# Fitting a nanobody to a helix of phosphoribosyl-AMP cyclohydrolase

An exposed helix that mixes nonpolar, polar and charged side chains poses a chemical problem: a binder must cover the greasy surface without stripping water from polar groups and leaving them unpartnered. The target here, bacterial phosphoribosyl-AMP cyclohydrolase, presents such a helix among neighboring strands and loops.

Target sequence: MSDNWIENLKYDERGLIPAIAQDHQDGTILMMAWMNRHALELTIATGEVHYWSRSRQELWHKGATSGHIQKLKKLYYDCDRDVILVKIEQVGDIACHTGERSCFFKEVPLTK

Starting nanobody: ELQLVESGGGLVQAGGSLTVSCAASGFTSSSVFMGWSRQAPGKERELVAGILGSGVPYYADTVKGRFTISRDNAKNTLYLQMNSLKPEDTAMYYCARTDLGSTLEAGEMDYWGQGTQVTVSG

Residues are numbered sequentially along each chain, not by an antibody scheme. All structures and outcomes here are computed, and none comes from an experiment. Each variant is compared with the parent sequence, meaning the best design up to that point.

In the starting model, the nanobody's Phe33, Leu47, Leu52, Ser54, Val56, Tyr58, Leu100 and Gly107 meet the target helix running from Arg37 to Thr46. Tyr58 also reaches the target's strand residues His50 and His61, while binder Ala106 rests on target Leu72.

## The CDR2 and CDR3 loops

What happens on mutating Gly53 to Pro in CDR2 and Gly101 to Trp in CDR3? The variant comes out ahead in the prediction. Neither glycine has a lasting contact with the target, and nor does Pro53, but Trp101 lies against target Asn4 and makes a backbone hydrogen bond to target Trp5. The large ring plausibly extends the interface, while proline may stiffen CDR2, so the credit cannot be divided. Both mutations enter the parent sequence.

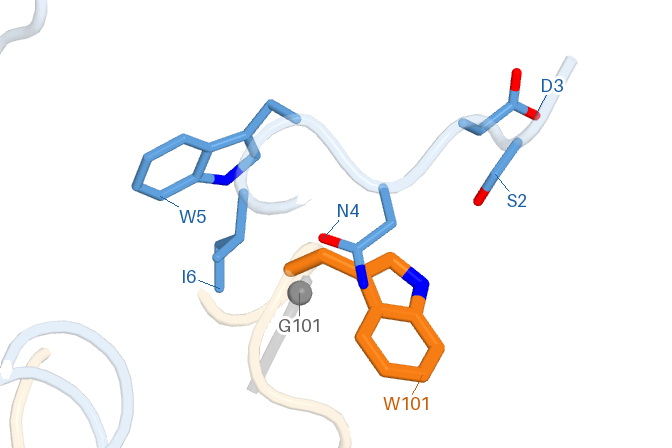
Gly101 to Trp beside target residues Ser2 through Ile6, with the old side chain gray, the new one orange and the target's residues blue. Only one of the repeated predictions is pictured each time, with dashes for its possible hydrogen bonds; the description keeps to bonds found in a majority of the models.

How does CDR3 respond to Leu100 to Asp together with Gly107 to Tyr? Predicted affinity is far lower. In the parent sequence, Leu100 covers target Glu41, Ile44 and Ala45, and Gly107 hydrogen-bonds to target Ile44, backbone to backbone. The variant cannot be placed reliably on the target. Aspartate may repel Glu41 and tyrosine may crowd the helix, but neither effect is isolated.

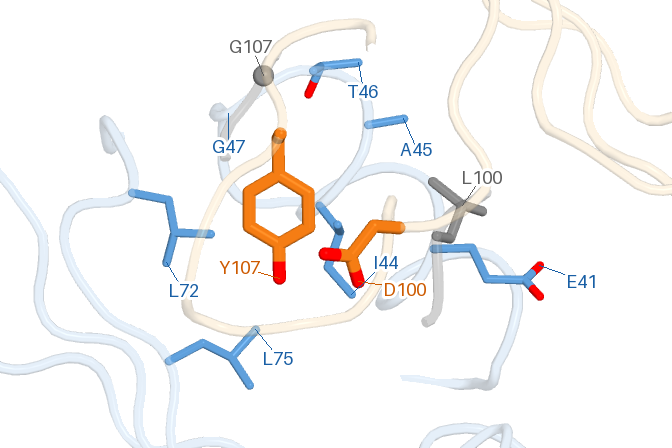
Leu100 to Asp and Gly107 to Tyr, overlaid on the parent's pose near target Glu41, Ile44, Ala45 and Thr46.

What about Ser54 to Met in CDR2 with Met109 to Phe in CDR3? The modelled interaction gets much weaker. Ser54 rests on target His38 and hydrogen-bonds to it, whereas methionine only brushes it. Met109 grazes target Ala45, Phe109 finds no steady partner, and binder Leu47 loses its contact with target Thr46. Removing the serine hydroxyl is a likely cost, though either mutation could contribute.

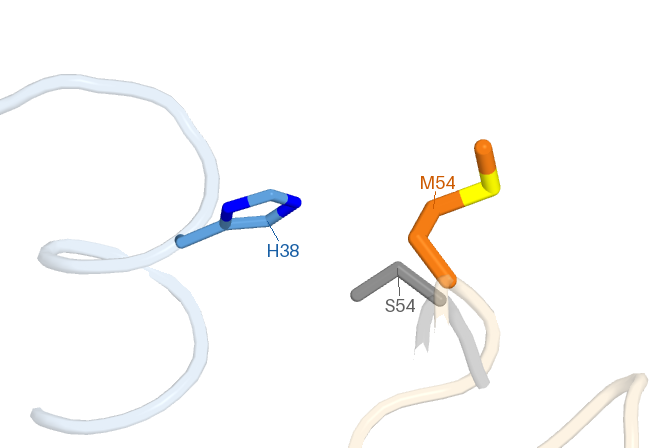
Ser54 to Met beside target His38.

What does Tyr58 to Leu do in CDR2? This single mutation is expected to reduce affinity sharply. Tyr58 lies against target Thr46 in the parent sequence, and with leucine no dependable binding arrangement emerges. Nonpolar character alone seems insufficient, so the ring's reach, its flat face or its hydroxyl may matter.

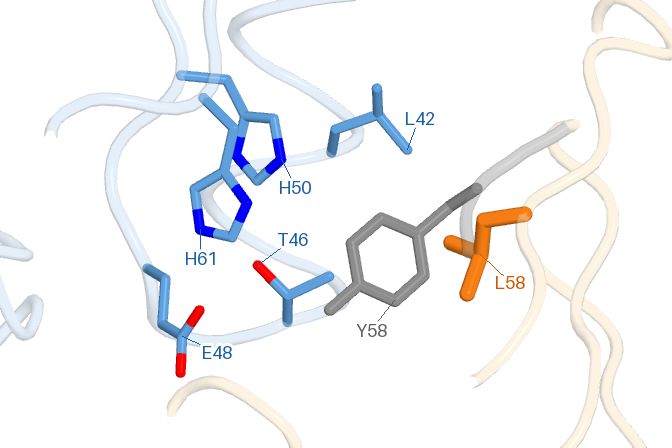
Tyr58 to Leu among target Leu42, Thr46, Glu48, His50 and His61.

How does Leu104 to Lys fare in CDR3? The predicted effect is positive, and Lys104 joins the parent sequence. Neither residue holds a contact with the target, so contacts do not explain the gain. Lysine may simply suit a position facing water.

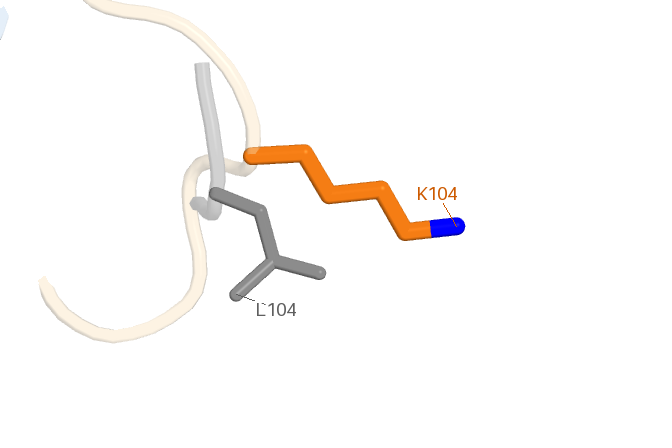
Leu104 to Lys, with no target residue near enough to be drawn.

## CDR1, CDR2 and the target helix

What follows from Ser54 to Gln alone? The variant comes out behind in the prediction. Glutamine still leans on target His38, but the hydrogen bond made by serine is gone. Although an amide can form hydrogen bonds, the longer side chain probably holds it in an unsuitable place. Methionine loses the same bond, which points to a need for a short polar group.

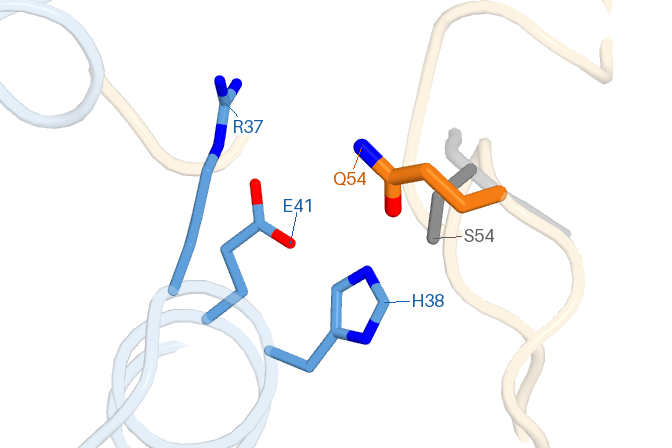
Ser54 to Gln near target Arg37, His38 and Glu41.

What is the effect of Phe33 to Ile in CDR1 combined with Trp101 to Tyr in CDR3? Predicted affinity drops steeply. In the parent sequence, Phe33 covers target Ala45, while Trp101 engages target Asn4 and Trp5. The variant's placement is too uncertain to assign contacts. Both mutations shrink a large aromatic side chain, and either could leave surface uncovered.

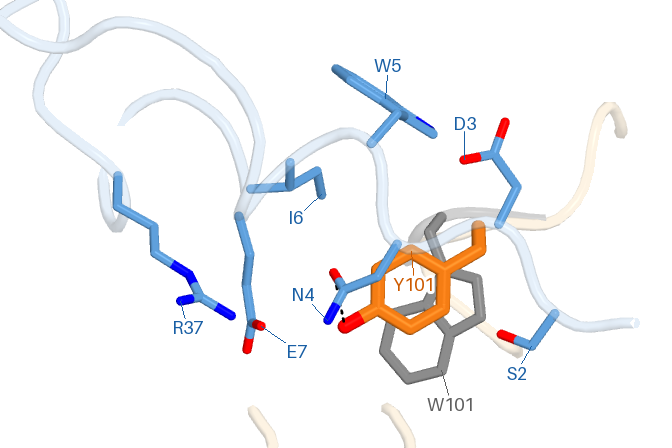
Trp101 to Tyr near target residues Ser2 through Glu7 and Arg37.

How does CDR2 take Val56 to Gly? The predicted effect is strongly negative. Valine sits against target His38, which glycine hardly reaches. Binder Ser54 also loses both its packing and its hydrogen bond with His38, and a new contact between binder Tyr58 and target Leu42 does not compensate. Valine appears to help hold the loop and the histidine in register.

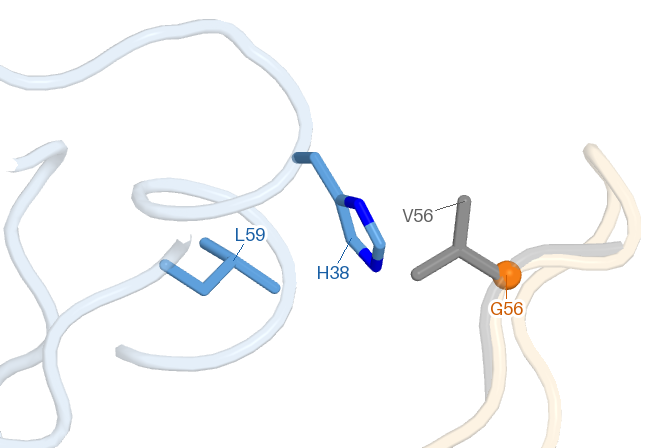
Val56 to Gly beside target His38 and Leu59.

And what of Val56 to Ser? This variant falls far behind in the prediction. Serine only skims target His38, binder Ser54 stops packing against that ring, and binder Tyr58 again picks up target Leu42. A small polar side chain apparently cannot replace the branched nonpolar surface of valine.

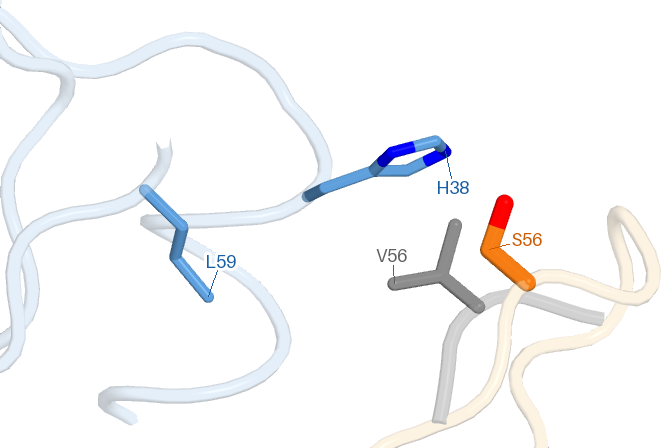
Val56 to Ser beside target His38 and Leu59.

What does Phe33 to Met do in CDR1? The modelled interaction becomes far weaker. The parent's ring sits on target Ala45, whereas the methionine variant has no trustworthy docked position. Methionine is nonpolar but flexible, which suggests that a rigid, flat face is the better cover for alanine's small methyl group.

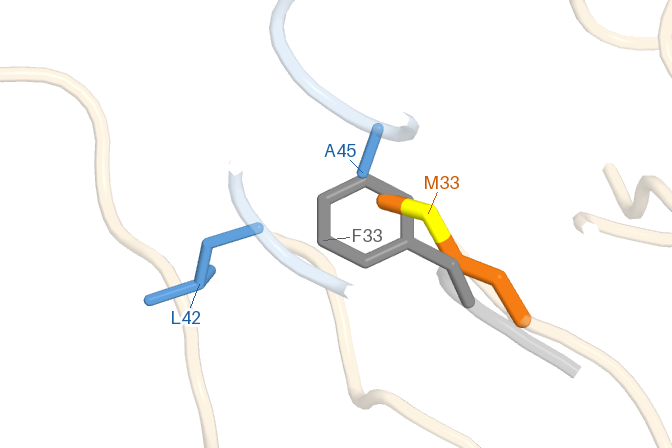
Phe33 to Met near target Leu42 and Ala45.

What results from pairing Phe33 to Leu with Leu52 to Asp in CDR2? The pair is expected to reduce affinity greatly. In the parent sequence, Phe33 meets target Ala45 and Leu52 spans target His38, Glu41 and Leu42. For the variant, the prediction settles on no reliable complex. Burying a carboxylate beside Glu41 is probably costly, but losing the ring at position 33 could be enough by itself.

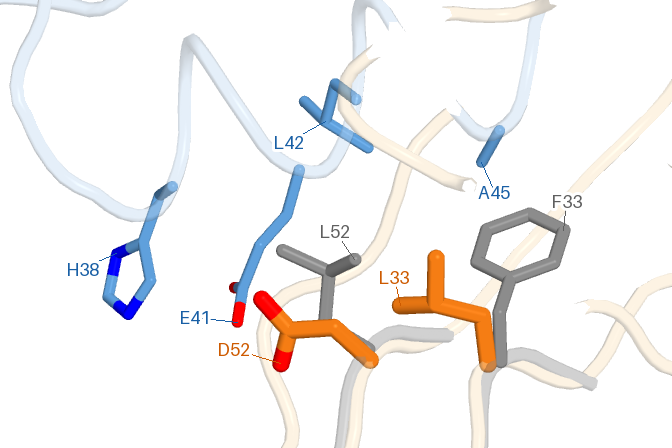
Phe33 to Leu and Leu52 to Asp, overlaid on the parent's pose near target His38, Glu41, Leu42 and Ala45.

## CDR3 around target Ile44

How does Gly107 to Glu fare alone? Predicted affinity is much lower. The backbone hydrogen bond to target Ile44 survives, glutamate adds contact with target Thr46, and binder Tyr58 gains contact with target His50, so the contacts do not account for the loss. Possibly the charge is poorly solvated here, or the loop needs a backbone shape that glycine adopts most easily.

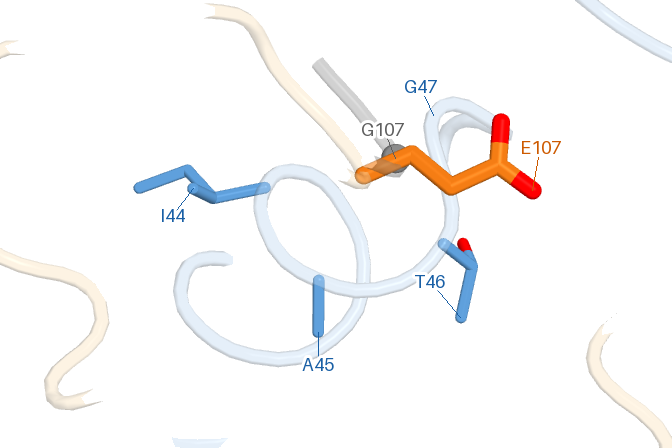
Gly107 to Glu beside target Ile44, Ala45, Thr46 and Gly47.

What happens with Thr98 to Arg, at the base of CDR3? The mutation is expected to enhance affinity, and it is carried into the parent sequence. Threonine has no lasting target contact, and arginine only grazes target Ile44 and Ala45. Elsewhere, binder Tyr58 regains target His50 and His61 and binder Ala106 gains target Ile44, while the backbone hydrogen bond from binder Trp101 to target Trp5 disappears. The benefit may therefore be indirect, through a shift in how the loops sit.

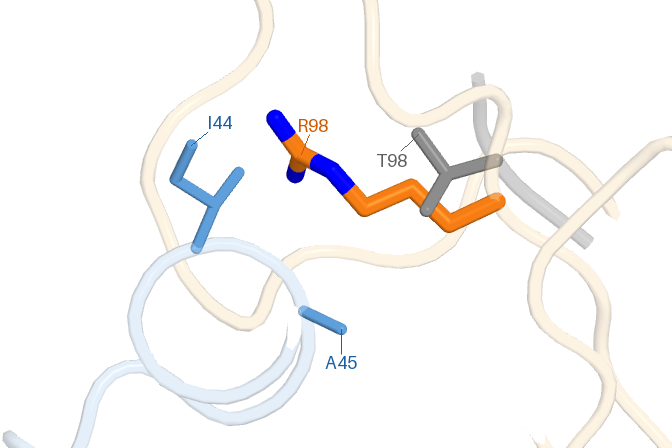
Thr98 to Arg near target Ile44 and Ala45.

## The side chains over target Ala45 and His38

What does Phe33 to Gly do? The predicted effect is large and negative. The side chain that covers target Ala45 is removed entirely, and the nanobody's position becomes uncertain. An empty space over the helix, perhaps with a looser CDR1, is a reasonable explanation.

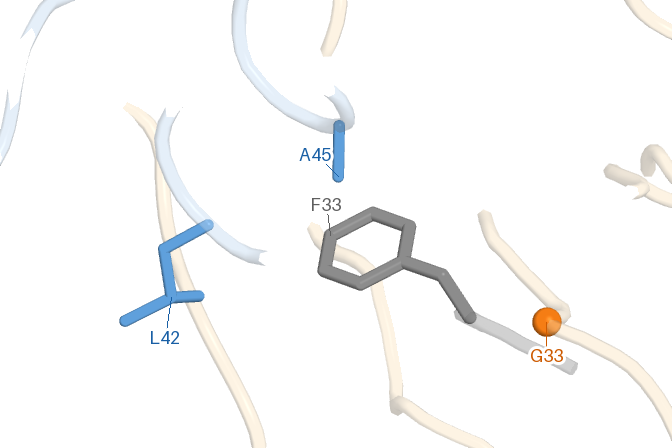
Phe33 to Gly near target Leu42 and Ala45.

How does Phe33 to Tyr compare? It comes out behind the parent sequence in the prediction, though less severely than glycine does. Tyrosine keeps the contact with target Ala45, consistent with the value of an aromatic ring. That unchanged contact does not explain the loss, but the added hydroxyl may fit poorly in a largely nonpolar spot.

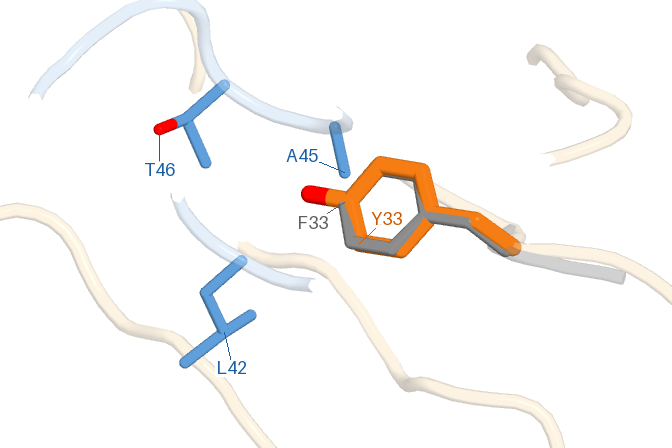
Phe33 to Tyr near target Leu42, Ala45 and Thr46.

What is the outcome of Val56 to Glu in CDR2? The modelled interaction gets much weaker. Glutamate keeps contact with target His38 and also reaches target Leu59. Meanwhile, binder Tyr58 trades target His61 for Leu42, and binder Trp101 loses target Ser2. Taken with glycine and serine, this suggests that the position needs compact nonpolar bulk, and that merely reaching His38 is not enough.

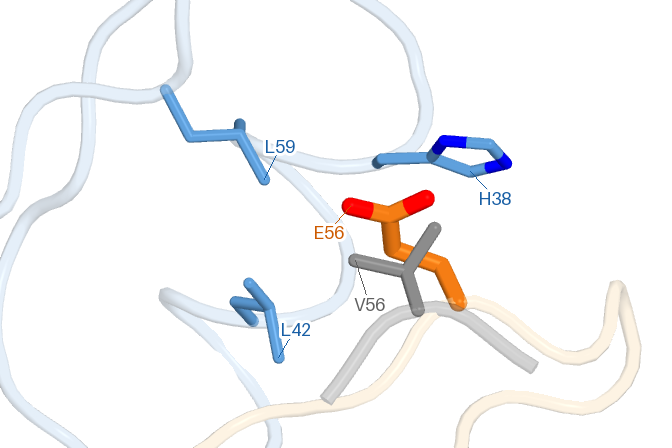
Val56 to Glu among target His38, Leu42 and Leu59.

## The interface as a whole

The best design carries Gly53 to Pro, Thr98 to Arg, Gly101 to Trp and Leu104 to Lys. Its predicted affinity is far higher than that of the starting nanobody, and its interface is modelled with confidence.

Best design: ELQLVESGGGLVQAGGSLTVSCAASGFTSSSVFMGWSRQAPGKERELVAGILPSGVPYYADTVKGRFTISRDNAKNTLYLQMNSLKPEDTAMYYCARRDLWSTKEAGEMDYWGQGTQVTVSG

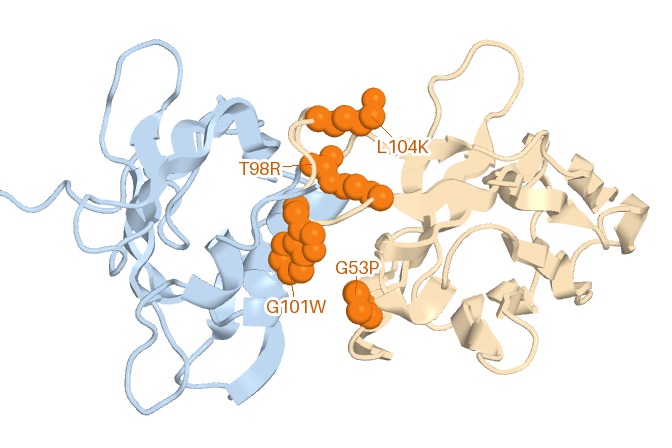
The whole final complex, with the target pale blue, the binder pale orange and the side chains that differ from the start as orange spheres.

The predictions favor a binder that covers the target helix with closely fitted side chains: a plain aromatic ring at position 33 over target Ala45, and leucines at 47, 52 and 100 along the helix. Around target His38 they favor a short hydrogen-bonding serine at 54 and a compact nonpolar valine at 56. Tyrosine at 58 links target Thr46 to the strand histidines, and glycine is preferred at 107, where the backbone meets target Ile44.

At the rim, the favored design lays Trp101 across target Ser2, Asp3, Asn4 and Ile6, although its benefit is seen only together with Pro53. Arg98 and Lys104 are also favored, despite little or no direct contact. The predictions argue against removing the rings at 33 and 58, adding a hydroxyl at 33, lengthening 54, shrinking 56, or placing glutamate at 56 or 107. Aspartate at 52 or 100 also looks unfavorable, though each appears only alongside another mutation.